Mutating a minibinder against catabolite repression HPr

The binder covers a patch of catabolite repression HPr, from Eubacteriales, formed by two helical stretches and their adjoining loops. Aliphatic side chains and glycines make up much of this surface, alongside serines and basic residues.

Target sequence: MLNYKVTVRNPSGLHLRPAGLLCGEAIKYKSSVTFQYDGGTANAKSVLSVLGACVKSGDEITLICDGEDEQAAIDALASLIESGLGE

Starting binder: SNEEEEIIRKLAEEMAELAIEFRDESAEVKRHWIRDFEEFLEEYPDMPEDAREKVEKAIDFLRSAL

Predicted structure:
């Protein structure tokens, strides 16, 4: 299990297209992919869970990847978030 | 409750917008979202009719784009 703390900096936060991009990347991995936010824990493989977290620009989240490909998952997702989620 | 219904309506609108924006996404991703959306309908069987229609339309749109 790997944890990585990252700040969401794209203007939309995890809403609509950024949420879809995050979820679309997460489902490629066999590992579980979740994140902690102020209101709880979200499943990054469920676009509804990501949208329901209501993560805004400037919010900090903690990625949690656990499984056989956890290092590849956390690297890819951290990079995607740090690149601005297509914004 | 009124607050719960408002949250459900907001999510349904976002699901409809997401379906349109990601119509060209891979079939695997679209099937995953269809399953998520269907589970949402099952979890909230008494949701407002306008929200239900938006979610059902989003599912149909994703299926047609597979």
């Amino acid at each position: 299990m790997l944890n990585y703390k990252v700040t969401v900096r794209n203007p939309s936060g995890l809403h609509l297209r950024p949420a879809g991009l995050l979820c679309g990347e997460a489902i490629k991995y066999k590992s579980s992919v979740t994140f902690q936010y102020d209101g709880g824990t979200a499943n990054a493989k469920s676009v509804l869970s990501v949208l329901g977290a209501c993560v805004k620009s400037g919010d900090e989240i903690t990625l949690i990847c656990d499984g056989e490909d956890e290092q590849a998952a956390i690297d890819a997702l951290a990079s995607l978030i740090e690149s601005g989620l297509g914004e | 409750s009124n607050e719960e219904e408002e949250i459900i309506r907001k999510l349904a609108e976002e699901m409809a917008e997401l379906a349109i924006e990601f119509r060209d996404e891979s079939a695997e991703v679209k099937r995953h979202w269809i399953r998520d959306f269907e589970e949402f309908l099952e979890e909230y069987p008494d949701m407002p009719e306008d929200a239900r229609e938006k979610v059902e339309k989003a599912i149909d749109f994703l299926r047609s784009a597979l």

All structures and binding effects here are computed, and none has been checked by experiment. Each step mutates the parent, meaning the best design so far. Residues belong to the binder unless marked as the target's.

1. Problem: What do F22→M, V29→Y and D36→H do together? Solution: Computed binding goes down, and the parent stays. In the parent, F22 lies against target R17, G20 and L21, V29 meets target I27, and D36 hydrogen-bonds to target S46 and V47. The variant cannot be placed reliably, and no single mutation can be blamed.

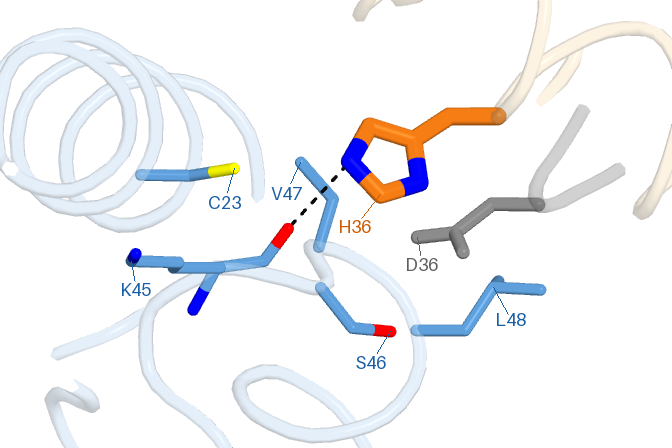
D36→H is shown near target S46, V47 and L48, with the old side chain gray, the new one orange and target residues blue. These views use one predicted model apiece and draw its polar contacts as dashes; the text goes by what most predictions agree on, which may be fewer bonds.

2. Problem: How does the pair L11→H and H32→D fare? Solution: Predicted binding is about level, and neither is kept. Position 11 still only grazes the target. D32 loses the histidine's hydrogen bond to the target K45 backbone but stays against target I27, suggesting that this bond is dispensable.

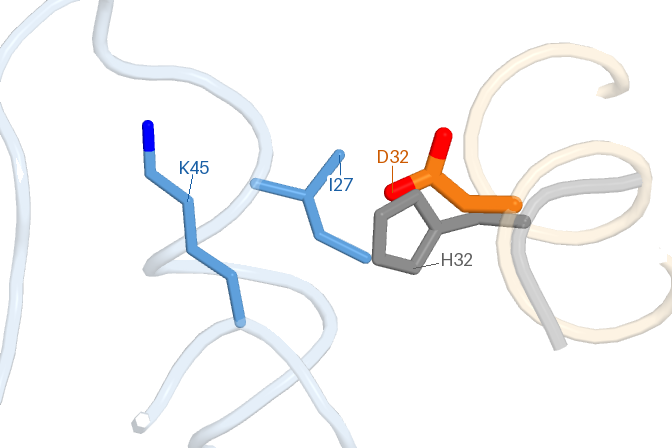
H32→D is shown with target I27 and K45.

3. Problem: What follows from E28→M in helix 2? Solution: The modelled interaction gets stronger, and M28 is carried forward. Neither side chain makes steady contact at this stage, so contacts do not explain the gain.

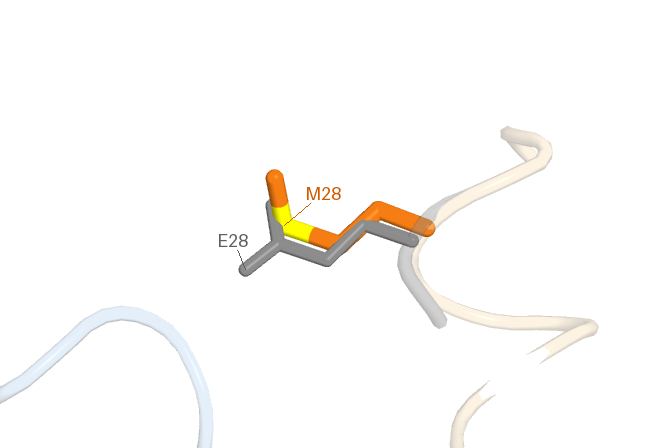
E28→M is shown with no target residue close enough to draw.

4. Problem: What happens with F22→S? Solution: The variant is predicted to bind worse and is dropped. Its pose is uncertain, but a small polar serine probably cannot replace a ring that covers target G20 and reaches target R17 and L21.

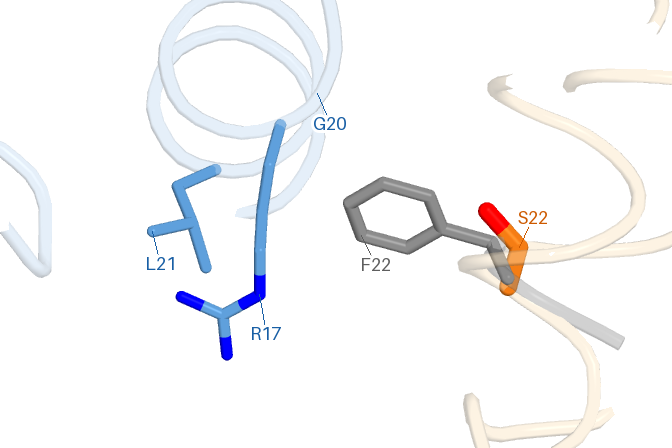
F22→S appears beside target R17, G20 and L21.

5. Problem: How does shortening an acid, E21→D, affect the design? Solution: Computed binding hardly moves, and E21 stays. Glutamate forms a salt bridge with target R17, whereas aspartate only brushes it, so the bridge seems to contribute little.

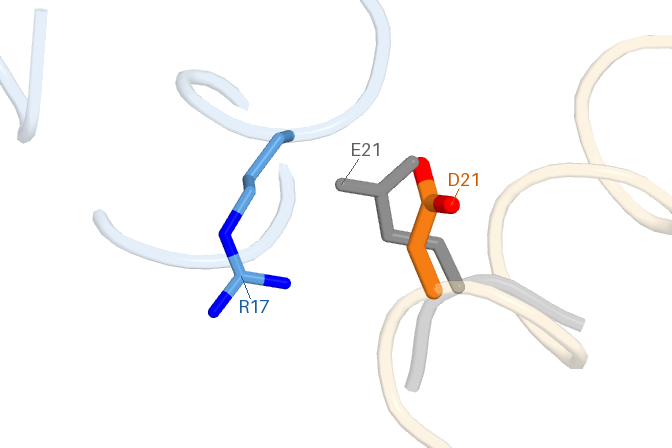
E21→D is drawn with target R17.

6. Problem: What comes of D36→M? Solution: The modelled interaction gets much weaker, and the parent stands. D36 hydrogen-bonds to target S46 and the backbone of target V47 and L48, at the start of a helix, where exposed amide groups suit a carboxylate. The variant has no dependable pose, but methionine presumably forfeits these bonds.

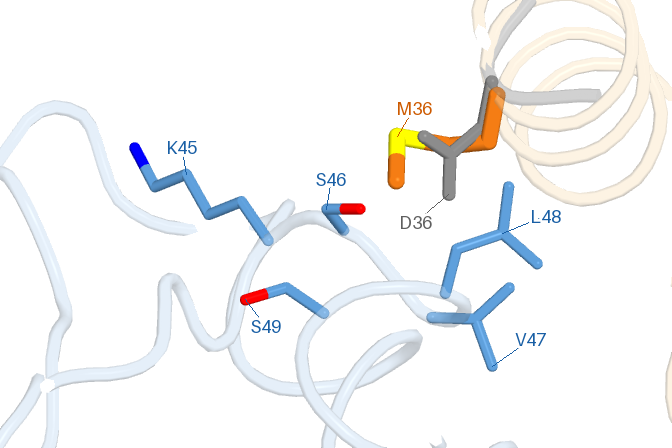
D36→M is laid onto the parent's pose, beside target K45 through S49.

7. Problem: What about two serines, L11→S and D36→S? Solution: This design is far inferior by the score and is discarded. L11 rests on target L51 in the parent, and the new contacts are unclear. Serine at 36 may be too short to reproduce the aspartate's bonds, though the two mutations are not separated here.

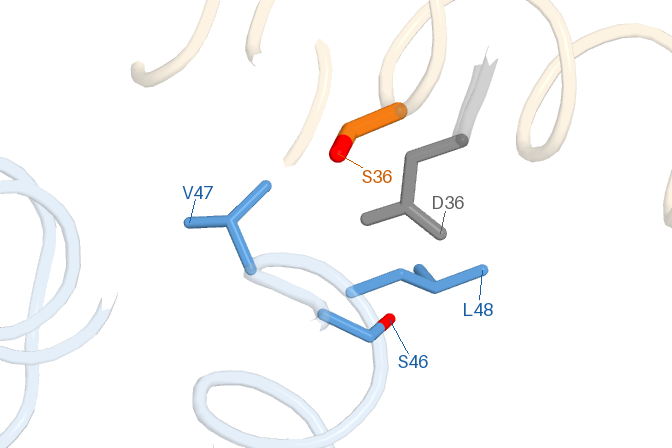
D36→S is shown with target S46, V47 and L48.

8. Problem: How does a larger ring, F22→W, compare? Solution: Computed binding falls, so F22 remains. No trustworthy pose emerges. Since serine also loses here, the site around target G20 may suit phenylalanine's particular size and shape.

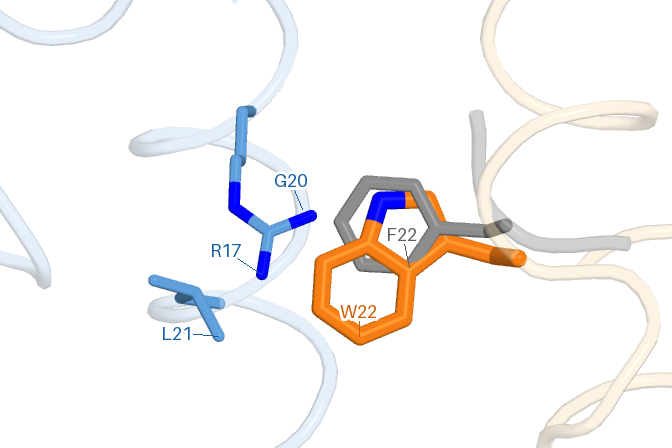
F22→W is drawn with target R17, G20 and L21.

9. Problem: What is the effect of L11→W, L18→V and H32→W? Solution: The trio is predicted to bind worse and is set aside. The parent sets L11 against target L51, L18 against target L16 and V47, and H32 against target I27. Valine might leave a gap, or the tryptophans might crowd the interface, but the placement is too uncertain to tell.

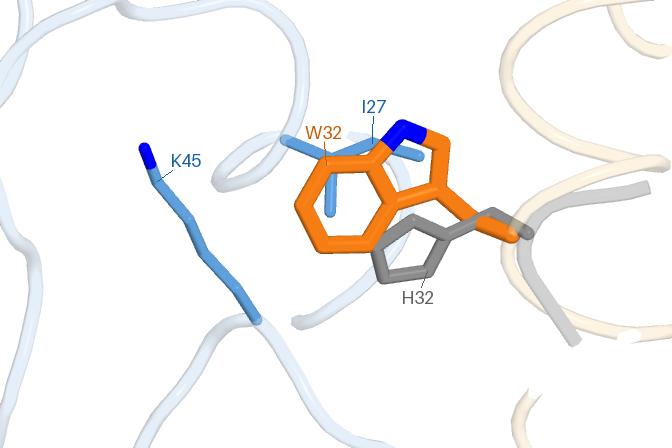
H32→W appears with target I27 and K45.

10. Problem: What does D36→H do alone? Solution: Computed binding drops steeply, and D36 stays. The variant's contacts are unresolved, but a bulky, mostly neutral ring is probably a poor substitute for a carboxylate facing the backbone of target V47 and L48.

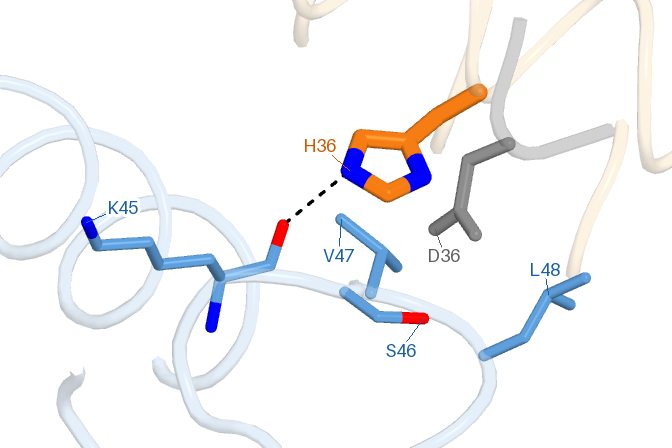
D36→H is shown beside target K45 through L48.

11. Problem: How does an amide, D36→Q, fare? Solution: It is inferior by the score and is not kept. Glutamine can form hydrogen bonds but has no charge. Although its pose is unreliable, the result hints that the site around target S46 prefers an anion.

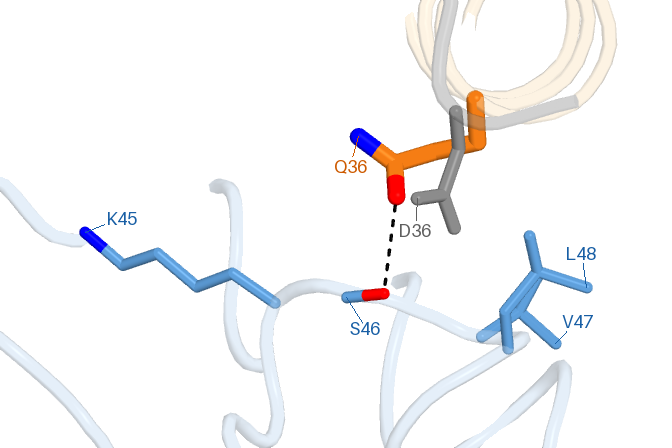
D36→Q is drawn near target K45 through L48.

12. Problem: What results from L11→A? Solution: The modelled interaction is essentially unchanged, and the parent stays. Alanine gives up the contact with target L51, and the hydrogen bond from E14 to target H15 also disappears. Neither looks essential.

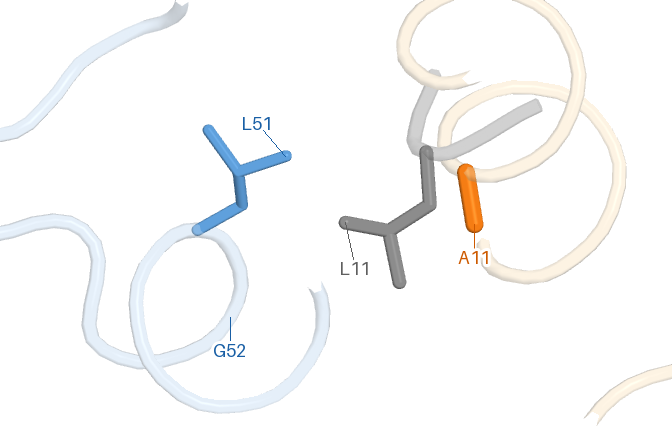
L11→A appears with target L51 and G52.

13. Problem: Where do E17→Q, L18→Q and V29→I lead? Solution: The modelled interaction weakens, and all three are dropped. In the parent, E17 and L18 both touch target L16, while V29 meets target I27. A polar residue in the hydrophobic site of L18 is a plausible cause, but there is no firm pose or single mutant to confirm it.

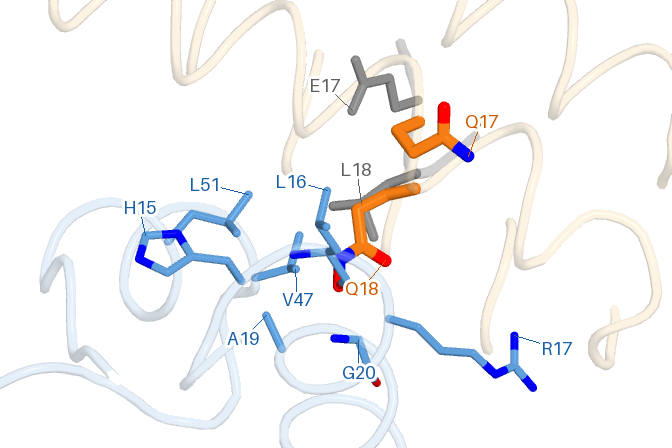
L18→Q and E17→Q are shown with target residues including L16, R17 and V47.

14. Problem: What happens on combining E14→R, F37→V and F40→S? Solution: The combination is computed to be unfavorable and is rejected. Both parent phenylalanines lean on target L48, and E14 hydrogen-bonds to target H15. The new arrangement is uncertain, though smaller side chains may leave target L48 less covered.

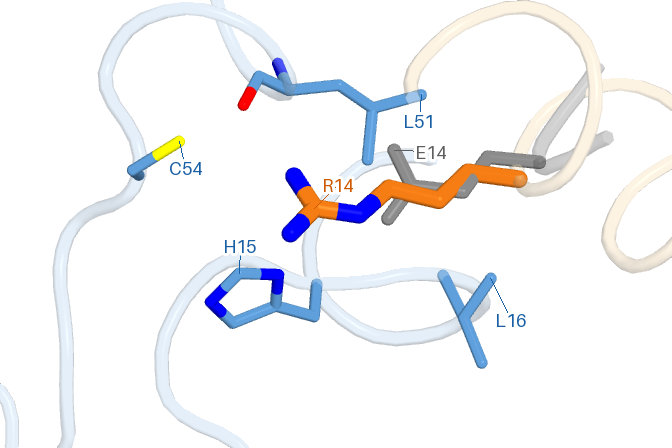
E14→R is drawn with target H15, L16, L51 and C54.

15. Problem: How do E14→K and E21→V perform? Solution: Predicted binding is worse, so the parent holds. The parent's acids engage target H15 and R17, and the variant has no settled pose. Their polar bonds seem expendable in steps 5 and 12, so the cost may instead come from a more positive surface near target R17.

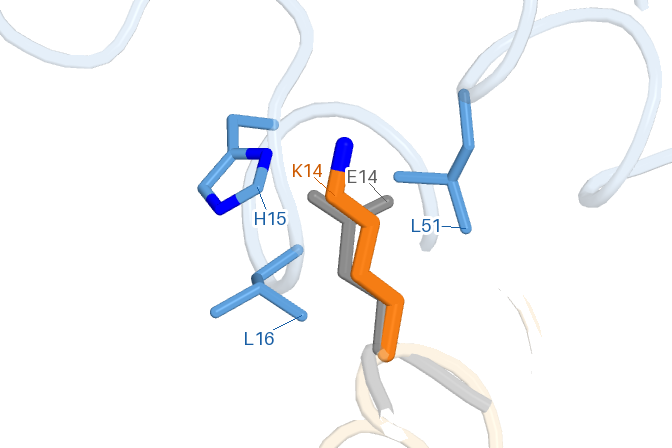
E14→K appears beside target H15, L16 and L51.

16. Problem: What do E14→Q, V29→L and D36→E yield? Solution: The design is predicted to bind far better and becomes the parent. Q14 keeps the bond to target H15 and adds contact with target L51. L29 reaches target G24 as well as I27, E36 preserves the bonds to target S46, V47 and L48, and F37 picks up target V47. Broader packing with the carboxylate retained may explain the gain, but no mutation can be credited alone.

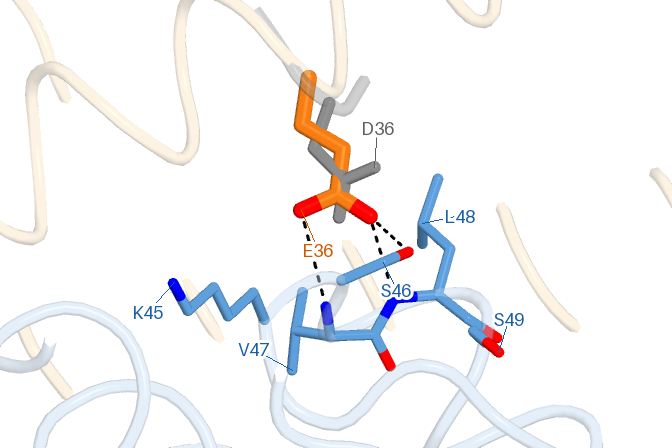
D36→E is shown with target K45 through S49.

17. Problem: What about two arginines, L11→R and E17→R? Solution: Computed binding goes up, and both are carried forward. R11 skims target L48 and L51 as leucine does, and now target G52 too. Binder R17 keeps the contact with target L16, while F37 loses target V47 and L48. These contacts offer no clear reason for the gain.

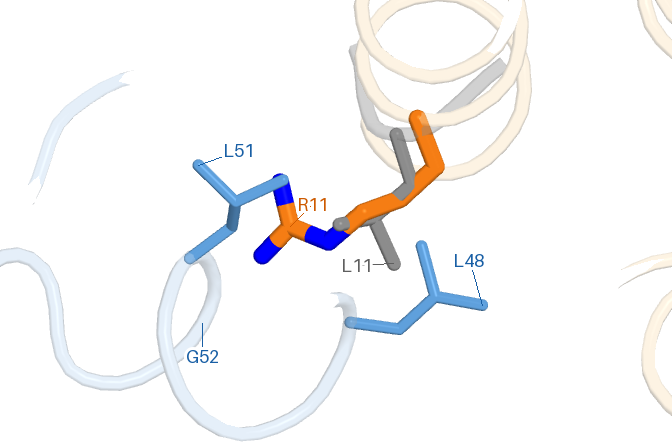
L11→R is drawn near target L48, L51 and G52.

18. Problem: What does the charge reversal D60→R do? Solution: It is computed to be roughly neutral and is not adopted. Neither residue at this helix 3 position has lasting contact with the target.

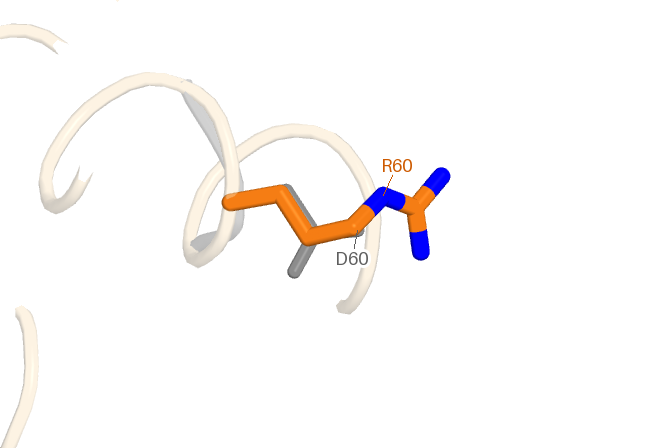
D60→R appears with no target residue near enough to show.

19. Problem: How do E3→A, E13→A and W33→F compare with the parent? Solution: They are about equal by the score, and the parent stays. Positions 3 and 13 have no steady contacts before or after. F33 keeps target V47 but loses target G20 and C23, and L29 loses target I27. New contacts may compensate, including a salt bridge from E25 and a backbone hydrogen bond from E21, both to target R17.

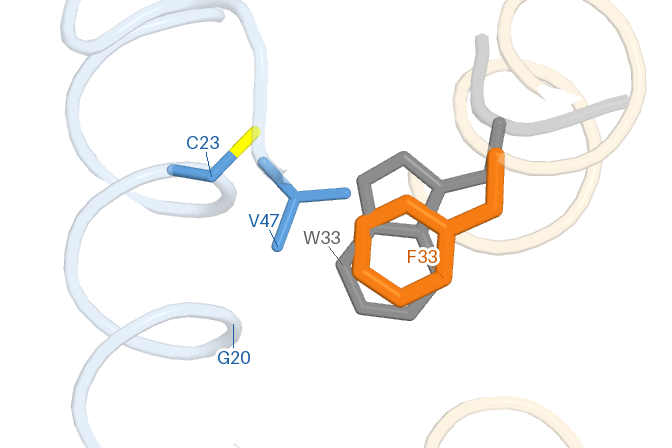
W33→F is shown with target G20, C23 and V47.

The best design is that of step 17, which is predicted to bind far better than the start and has a confidently modelled interface. It carries L11→R, E14→Q, E17→R, E28→M, V29→L and D36→E.

Final binder: SNEEEEIIRKRAEQMARLAIEFRDESAMLKRHWIREFEEFLEEYPDMPEDAREKVEKAIDFLRSAL

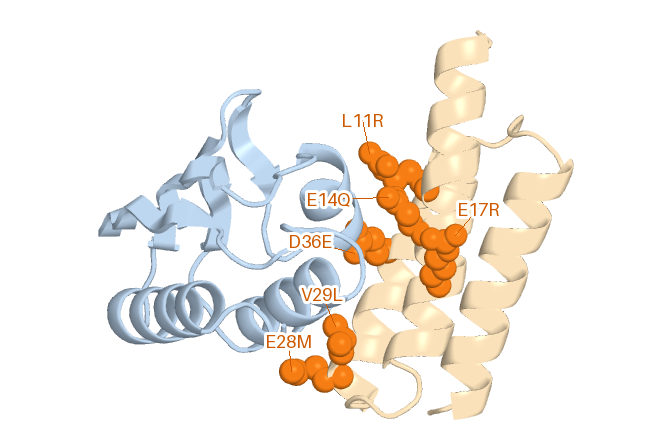
The final complex shows the target in pale blue and the binder in pale orange, with side chains that differ from the start as orange spheres.

The predictions favor, above all, an acid at binder position 36, bonding to target S46 and the backbone of target V47 and L48. They also favor phenylalanine at 22, over target G20. In the final model, hydrophobic residues supply much of the remaining interface: L18 and W33 on target V47, M15 and F40 on target L48, L29 on target G24 and I27, and M28, which now reaches target I27 and K28. Q14 lies against target L16 and L51, and H32 on target I27, though most of these positions are never tested alone. Position 11 tolerates varied side chains, and the salt bridge from E21 appears optional. The predictions argue against a nonacidic residue at 36 and against serine or tryptophan at 22. More tentatively, they disfavor a positive charge at 14 and smaller or polar replacements at 18, 37 and 40.